User: A tryptophan sits on a loop at this site on 2-amino-4-hydroxy-6-hydroxymethyldihydropteridine diphosphokinase, from Poribacteria bacterium. What does an antibody Fv need to fit it and the surrounding surface?

The target sequence is: MVRPNQEPVYIGLGSNVGDRQLHIDHALDLLAEIVTIRMISSIYETDPVGYKMQAPFLNGVVEIRTMISPHDLFRKLQEIEIEVGRQPRFRWGPREIDLDILIYGDRIIDTPNLTIPHPEIHQRGFVLIPLCEIAANIIHPVLQKEIQYFRCSEPMQIKRVG

The starting antibody is: VH: QVQLVQSGAEVKKPGSSVKVSCKASGYIFLFSYMHWVRQAPGQGLEWMGEIDPLSGGTDYNQRFKGRVTITADESTSTAYMELSSLRSEDTAVYYCARRNKQQRNVIDIWGQGTLVTVSS VL: DIVMTQTPLSLSVTPGQPASISCRSSQSLLDIRGRNLLHWYLQKPGQSPQLLIYEASNRASGVPDRFSGSGSGTDFTLKISRVEAEDVGVYYCMQDLQPPATFGQGTKLEIK

Structure prediction before any mutation:
Amino acid sequence: MVRPNQEPVYIGLGSNVGDRQLHIDHALDLLAEIVTIRMISSIYETDPVGYKMQAPFLNGVVEIRTMISPHDLFRKLQEIEIEVGRQPRFRWGPREIDLDILIYGDRIIDTPNLTIPHPEIHQRGFVLIPLCEIAANIIHPVLQKEIQYFRCSEPMQIKRVG
Amino acid sequence: QVQLVQSGAEVKKPGSSVKVSCKASGYIFLFSYMHWVRQAPGQGLEWMGEIDPLSGGTDYNQRFKGRVTITADESTSTAYMELSSLRSEDTAVYYCARRNKQQRNVIDIWGQGTLVTVSS
Amino acid sequence: DIVMTQTPLSLSVTPGQPASISCRSSQSLLDIRGRNLLHWYLQKPGQSPQLLIYEASNRASGVPDRFSGSGSGTDFTLKISRVEAEDVGVYYCMQDLQPPATFGQGTKLEIK
């Protein structure tokens, strides 16, 4: 029943530091070296919540196909994050790029190392809106509900920019 | 089954150094950050610093600038904290604690603590 | 550094009664993505701290549902709906919005 290269995997993208679009583009270039990119959502800008001296996020979702296991994929995404943010320091909170495994086919993983589907998908408009754009009919494996039936429309604080 | 097991208690003289180890098991060492937190007798908790075992990158509380060094050895799944130029006020229990990089990105598992006593 | 202020510092409760602990931060703990980076820990006598509540309101695995967290921004509350004997210890709030991570002074919970 397994279809390794047919299984859809969805990766969340976020950047709020420096040249945000450049960081997203760099991450996608690196990702394309190790997986097949099938679709990229529009890029959305989210006003910062709380203290307004931070730059707004750019957010998107990419659909990929890969033979890489979920754990190995997570490690490779960390390596991409480090490469894109090759500045000398690590910071708590947002980085030059955040890469998250949102959904890996119909798999459910809940271990000390990794939770898939990502536990906060249904709570975050900056994930849901781009995910709904490219994956509306995908069933959330834990909540057993199509993505389109979550709250996929947002208040005016999230706008398409690309 | 996730565990952090620290090295045993130590008694040190002022001016010397101490190196505390923290062996991780039950999870993939590179998938979490390792933090160090201390607690002086009868006092609260004080964050000392952290390391990303994947990159080797560290961040330290400025209150310990120049005295604390945090390292990690991925081959043994062990993190280390070294505190130099010890003073009597460094007498404390030293904890390692992990912060998961993905799931519940928060300090969630603590070692048993290592008492370091600094006395002349 | 973000200053974390807990009240009360000591609390004596009759078993079965509710308890409430407040934590106030010197600045908002709401991160840019809308999470409150405020966490609660219990340190039982002779033990290391254990996570109770993360991101203000989410119970950690294995934590009984009599523990609940609430609040946003600068003001947070931990509630125990019905205190039991094993709840004795020192409760700490902690922020990890920005380094250095900082803890409240602690609230010692005792049974009357």

Expert: All structures and effects here come from comparing computed models of the complex, not from measurement. Each design is judged against the parent, the best design so far. Numbering runs sequentially along each chain, and antibody residues are labelled heavy-chain or light-chain.

User: What happens with heavy-chain Y to F at position 27 and K to Q at position 101?

Expert: Heavy-chain Y27 grazes target P112 and N113, while heavy-chain K101 hydrogen-bonds to Q78 on a target helix. The pair is predicted to impair binding. No reliable pose emerges, and neither mutation can be blamed alone.

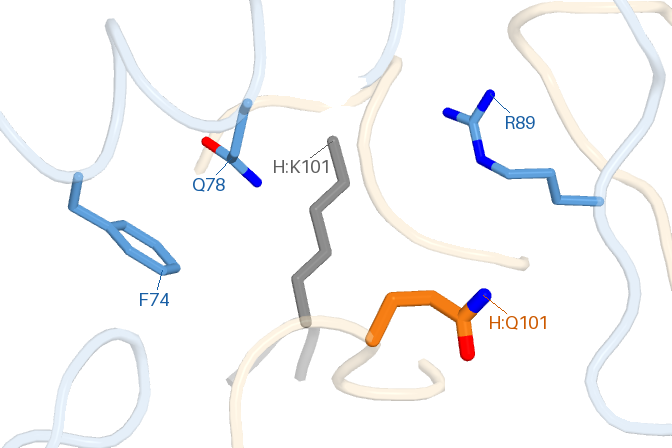
Heavy-chain K to Q at position 101 near target F74, Q78 and R89, with the old side chain gray, the new one orange and target residues blue. Only one of the repeated predictions is pictured each time, with dashes for its possible hydrogen bonds; the text follows the consensus of the predictions, so the two can differ.

User: How about heavy-chain L to D at position 30, D to I at position 52 and S to E at position 55?

Expert: The leucine brushes target R75 and Q78, the aspartate brushes target I82 and F90, and the serine rests on I82. This design is predicted to bind more weakly. Its placement is too uncertain to show why.

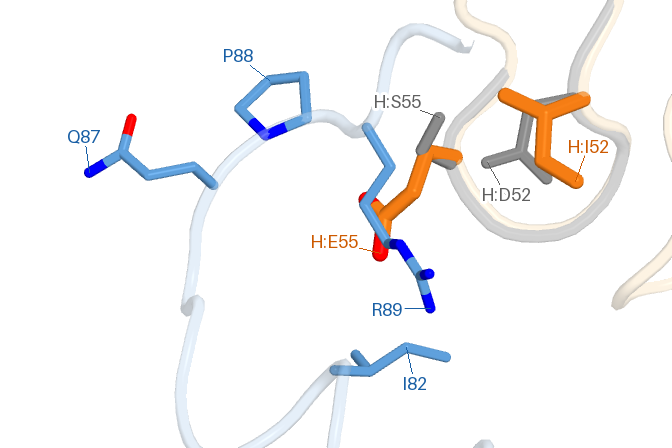
Heavy-chain S to E at position 55 and D to I at position 52 near target I82, Q87, P88 and R89, with the parent overlaid on the new pose.

User: And heavy-chain F to Y at position 31?

Expert: This CDR-H1 ring nestles against target H71, F74, R75 and N113. Tyrosine is predicted to impair binding. There is no dependable pose, but the added hydroxyl may be hard to fit in that space.

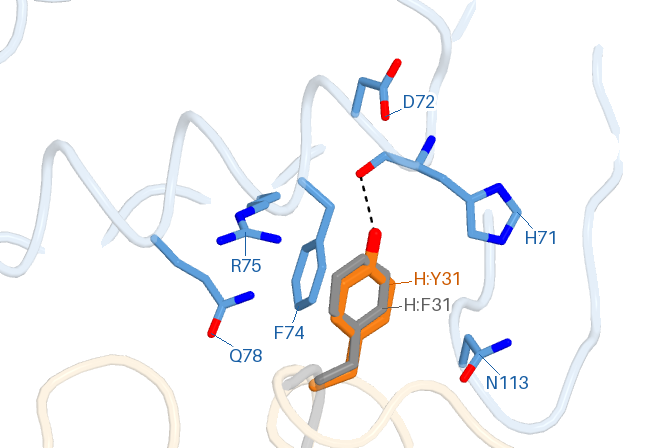
Heavy-chain F to Y at position 31 among target H71, F74, R75 and N113.

User: What of K to T at heavy-chain position 101 with L to V at light-chain position 30?

Expert: The lysine bonds to target Q78, and the leucine lies against target V49. The design is predicted to bind far more weakly. Both shorter side chains may fail to reach their partners, though the geometry is unresolved and their effects cannot be separated.

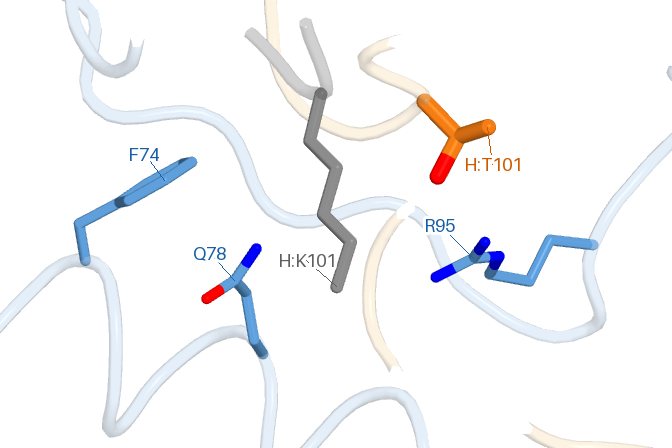
Heavy-chain K to T at position 101 near target F74, Q78 and R95.

User: Suppose D to R at heavy-chain position 59 joins D to N at light-chain position 96?

Expert: Heavy-chain D59 skims target F90, and light-chain D96 touches target W92, the loop tryptophan. Together the mutations are predicted to impair binding. They make the antibody more positive near a loop carrying target R91 and R95, but without a trustworthy pose, repulsion is only a guess.

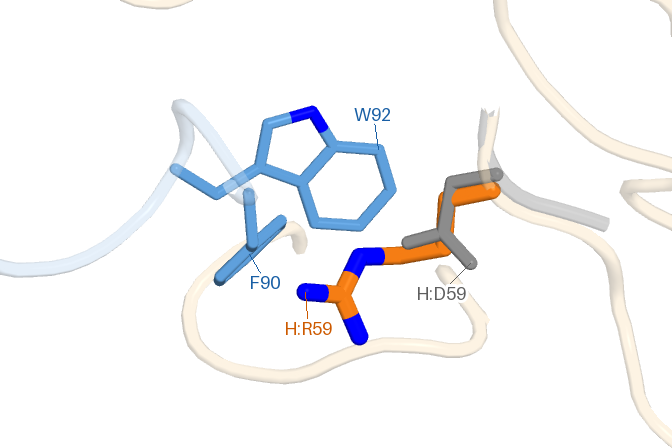
Heavy-chain D to R at position 59 beside target F90 and W92.

User: What does light-chain G to W at position 34 do?

Expert: This CDR-L1 glycine just reaches target V49. With tryptophan, the antibody is predicted to bind more weakly. The new contacts are uncertain, but the loop may need glycine's small size or backbone freedom.

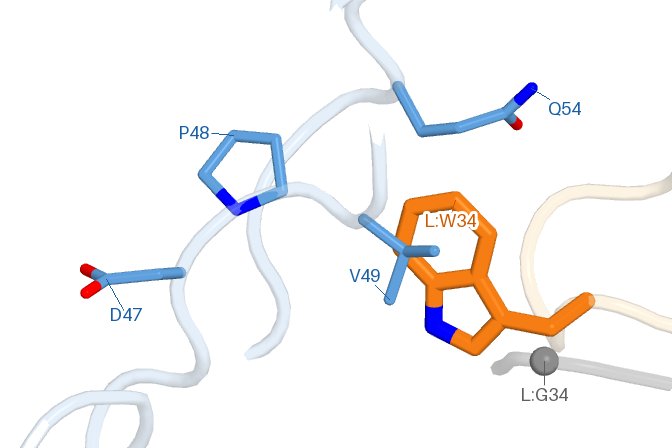
Light-chain G to W at position 34 near target D47, P48, V49 and Q54.

User: And light-chain P to R at position 99?

Expert: The CDR-L3 proline lies against target W92. Arginine is predicted to impair binding. No clear pose results, though a flexible, charged chain plausibly supports the tryptophan less well than a compact ring.

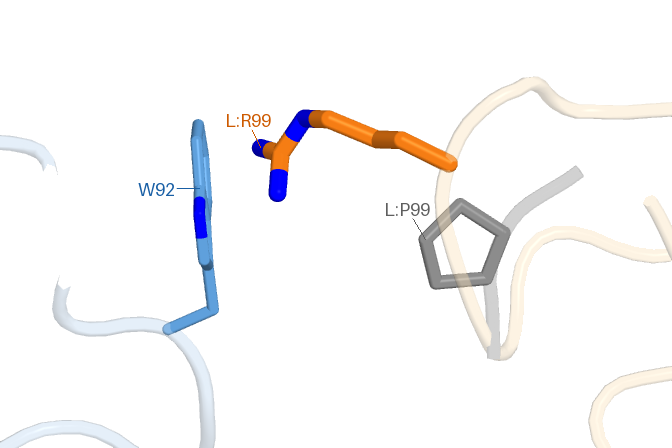
Light-chain P to R at position 99 beside target W92.

User: What about light-chain R to L at position 33?

Expert: The arginine contacts target F57 and F126 and forms a salt bridge with target D98. Weaker binding is predicted. The model gives no firm placement, but leucine probably lacks the reach and polar tip for this mixed aromatic and polar patch.

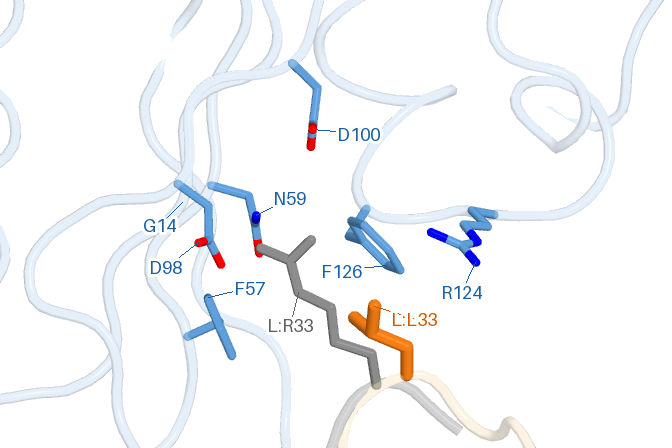
Light-chain R to L at position 33 among target F57, N59, D98 and F126.

User: How does heavy-chain Y to S at position 27 fare?

Expert: The tyrosine makes only glancing contact with target P112 and N113. Predicted binding is about the same, so the starting design remains the parent. The serine's backbone hydrogen-bonds to N113, while heavy-chain I28 loses its equivalent bond and heavy-chain F31 leaves target R75. Gains and losses may cancel.

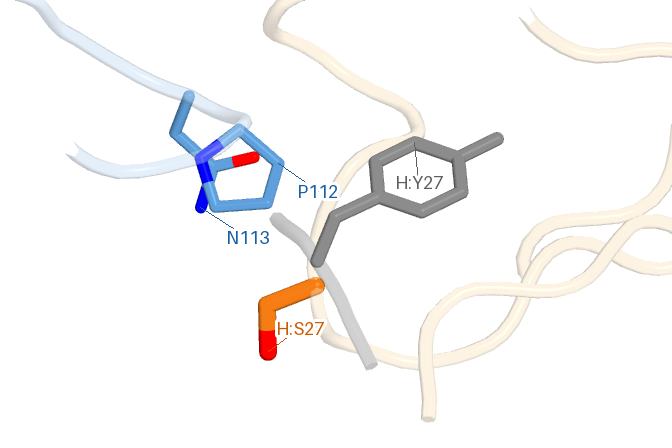
Heavy-chain Y to S at position 27 beside target P112 and N113.

User: And heavy-chain D to L at position 52, alone?

Expert: This CDR-H2 aspartate hardly meets target I82 and F90. The mutation is predicted to impair binding severely, and no reliable pose remains. Such faint contacts do not explain the loss, so perhaps the aspartate helps shape its own loop.

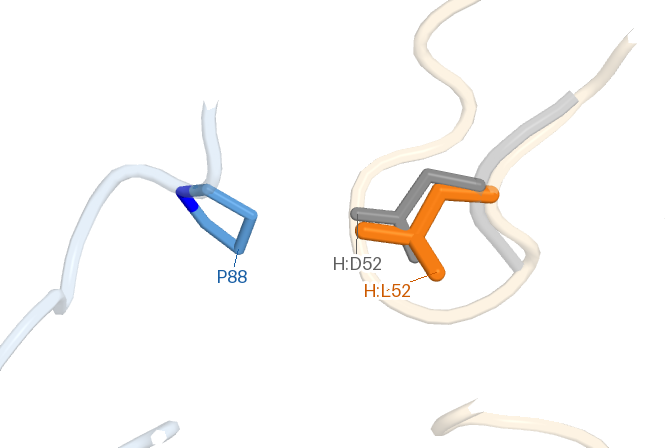
Heavy-chain D to L at position 52 near target P88, with the parent overlaid on the new pose.

User: What follows from light-chain I to A at position 32?

Expert: The isoleucine touches target P48, Q54, F57 and P94, and its backbone bonds to that of target V49. Alanine is predicted to improve binding, and this design becomes the parent. Only the Q54 and F57 contacts persist in this model, so added contact is not the explanation. A smaller side chain may let CDR-L1 settle with less strain.

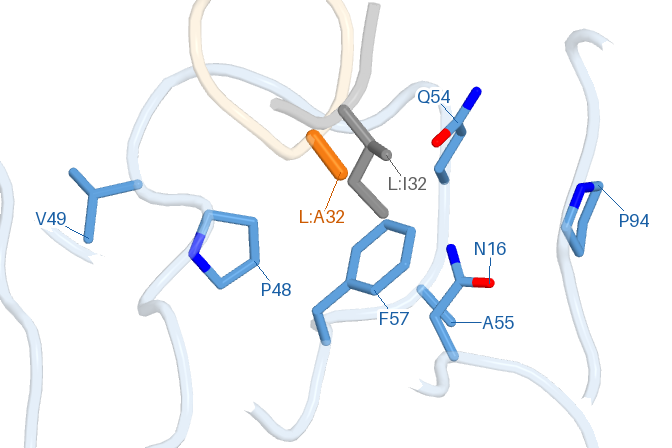
Light-chain I to A at position 32 among target P48, V49, Q54, F57 and P94.

User: What about heavy-chain I to D at position 28 with F to L at position 31?

Expert: In this parent, the isoleucine touches target N113 and bonds to it through the backbone, while the phenylalanine meets target H71, F74, R75 and N113. The design is predicted to bind more tightly, and both mutations carry forward.

The aspartate forms a salt bridge with R75 and keeps the backbone bond. The leucine retains F74, R75 and N113 and adds its own backbone bond to N113. Nearby hydrogen bonds rearrange, with heavy-chain K101 losing its bond to target Q78. Charge pairing and an easier fit against the helix may both contribute.

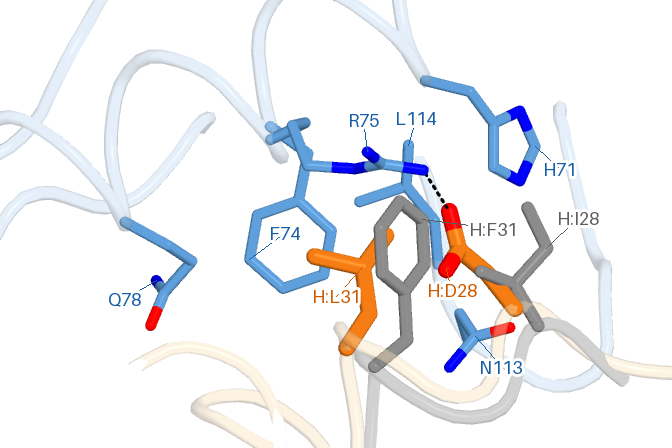
Heavy-chain I to D at position 28 and F to L at position 31 near target H71, F74, R75 and N113.

User: Consider heavy-chain R to T at position 99 and Q to H at position 103, plus light-chain D to F at position 96.

Expert: The arginine grazes target R91. The glutamine bonds to the backbone of target I101 and T115 and touches target H118 and P119, while the aspartate meets target W92. The combination is predicted to improve binding and becomes the parent.

Neither new heavy-chain residue keeps a steady target contact, but light-chain F96 lies against W92, and heavy-chain Q102 trades a bond with target E81 for one with the T115 backbone. An aromatic partner may suit the tryptophan, and removing a positive charge near R91 may help, but no mutation is isolated.

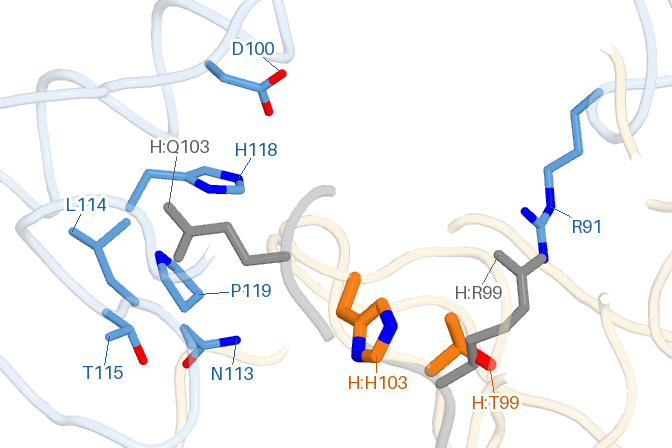
Heavy-chain R to T at position 99 and Q to H at position 103 near target R91, T115, H118 and P119.

User: And heavy-chain N to P at position 100?

Expert: The asparagine now hydrogen-bonds to both the backbone and side chain of target N113. With proline, the antibody is predicted to bind more tightly, making this the new parent. Proline only brushes target P112, and some CDR-H1 contacts with that loop vanish, but heavy-chain R104 gains a salt bridge with target D98. Proline may hold CDR-H3 in a shape that favors this pairing.

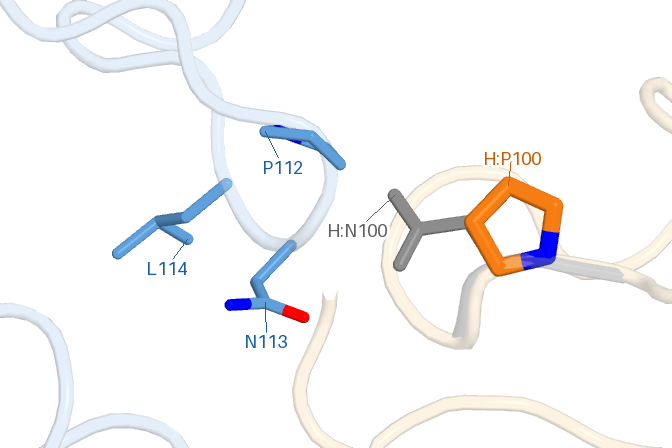
Heavy-chain N to P at position 100 beside target P112, N113 and L114.

User: What of Y to G at heavy-chain position 33 with L to I at light-chain position 97?

Expert: The tyrosine leans on target R91, and the leucine skims target W92. These mutations are predicted to impair binding, so the parent stays. Glycine makes no lasting contact, and isoleucine only grazes target W92 and G93. Heavy-chain R104 loses its backbone bond to R91 and light-chain A101 leaves W92, suggesting a looser hold on this loop.

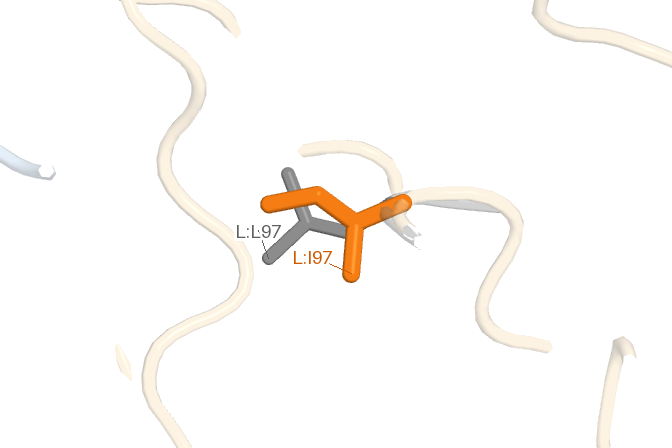
Light-chain L to I at position 97, with no target residue close enough to be drawn.

User: How about heavy-chain E to F at position 50 and L to N at position 54, with light-chain R to W at position 33?

Expert: The glutamate forms a salt bridge with target R91 and a hydrogen bond with target W92. The leucine covers target Q78, E79 and I82, and the arginine contacts target F57 and F126 while bonding to target N59. This design is predicted to bind more weakly.

The new phenylalanine touches target F90 and W92, the asparagine keeps only I82, and the new tryptophan keeps F57 and F126. Aromatic contact apparently cannot make up for the lost polar bonds and helix coverage, though each mutation's share is unknown.

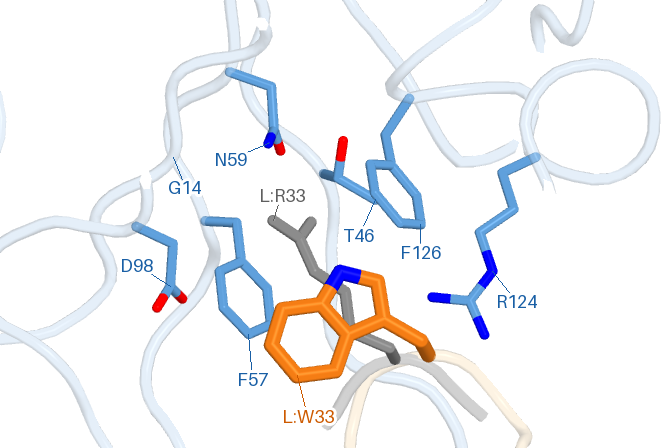
Light-chain R to W at position 33 among target F57, N59, D98 and F126.

User: Which design comes out best overall?

Expert: It is the current parent, which is predicted to bind far more tightly than the start, with a confidently modelled interface. It carries heavy-chain D28, L31, T99, P100 and H103, and light-chain A32 and F96.

Its sequence is: VH: QVQLVQSGAEVKKPGSSVKVSCKASGYDFLLSYMHWVRQAPGQGLEWMGEIDPLSGGTDYNQRFKGRVTITADESTSTAYMELSSLRSEDTAVYYCARTPKQHRNVIDIWGQGTLVTVSS VL: DIVMTQTPLSLSVTPGQPASISCRSSQSLLDARGRNLLHWYLQKPGQSPQLLIYEASNRASGVPDRFSGSGSGTDFTLKISRVEAEDVGVYYCMQFLQPPATFGQGTKLEIK

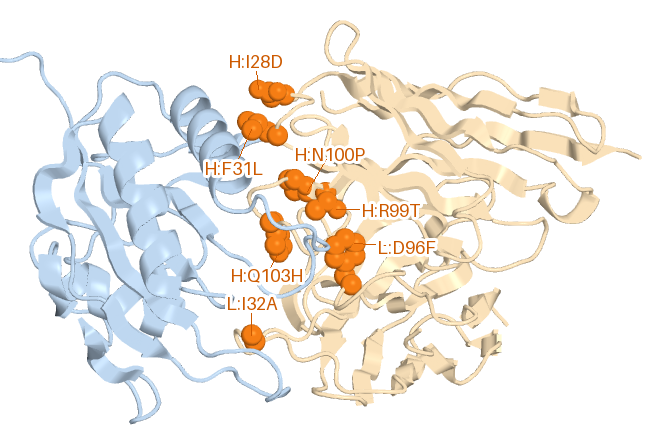
The whole final complex, with the target pale blue, the antibody pale orange and side chains that differ from the start as orange spheres.

User: So what does this target want from a binder?

Expert: The predictions favor surrounding target W92 with nonpolar side chains, here heavy-chain W47 and light-chain F96, P99 and A101, while heavy-chain E50 and Y33 engage target R91. Along the helix, they favor an acid at heavy-chain position 28 facing target R75, leucines at heavy-chain positions 31 and 54, and the long heavy-chain K101. In CDR-H3, they favor heavy-chain P100, with heavy-chain R104 reaching target E81 and D98. Near target F57, they favor small light-chain A32 beside light-chain R33.

They disfavor leucine in place of heavy-chain D52 or light-chain R33, tyrosine at heavy-chain position 31, tryptophan at light-chain position 34 and arginine at light-chain position 99. Preferences drawn from grouped mutations or from contacts alone are less certain than those from single mutations.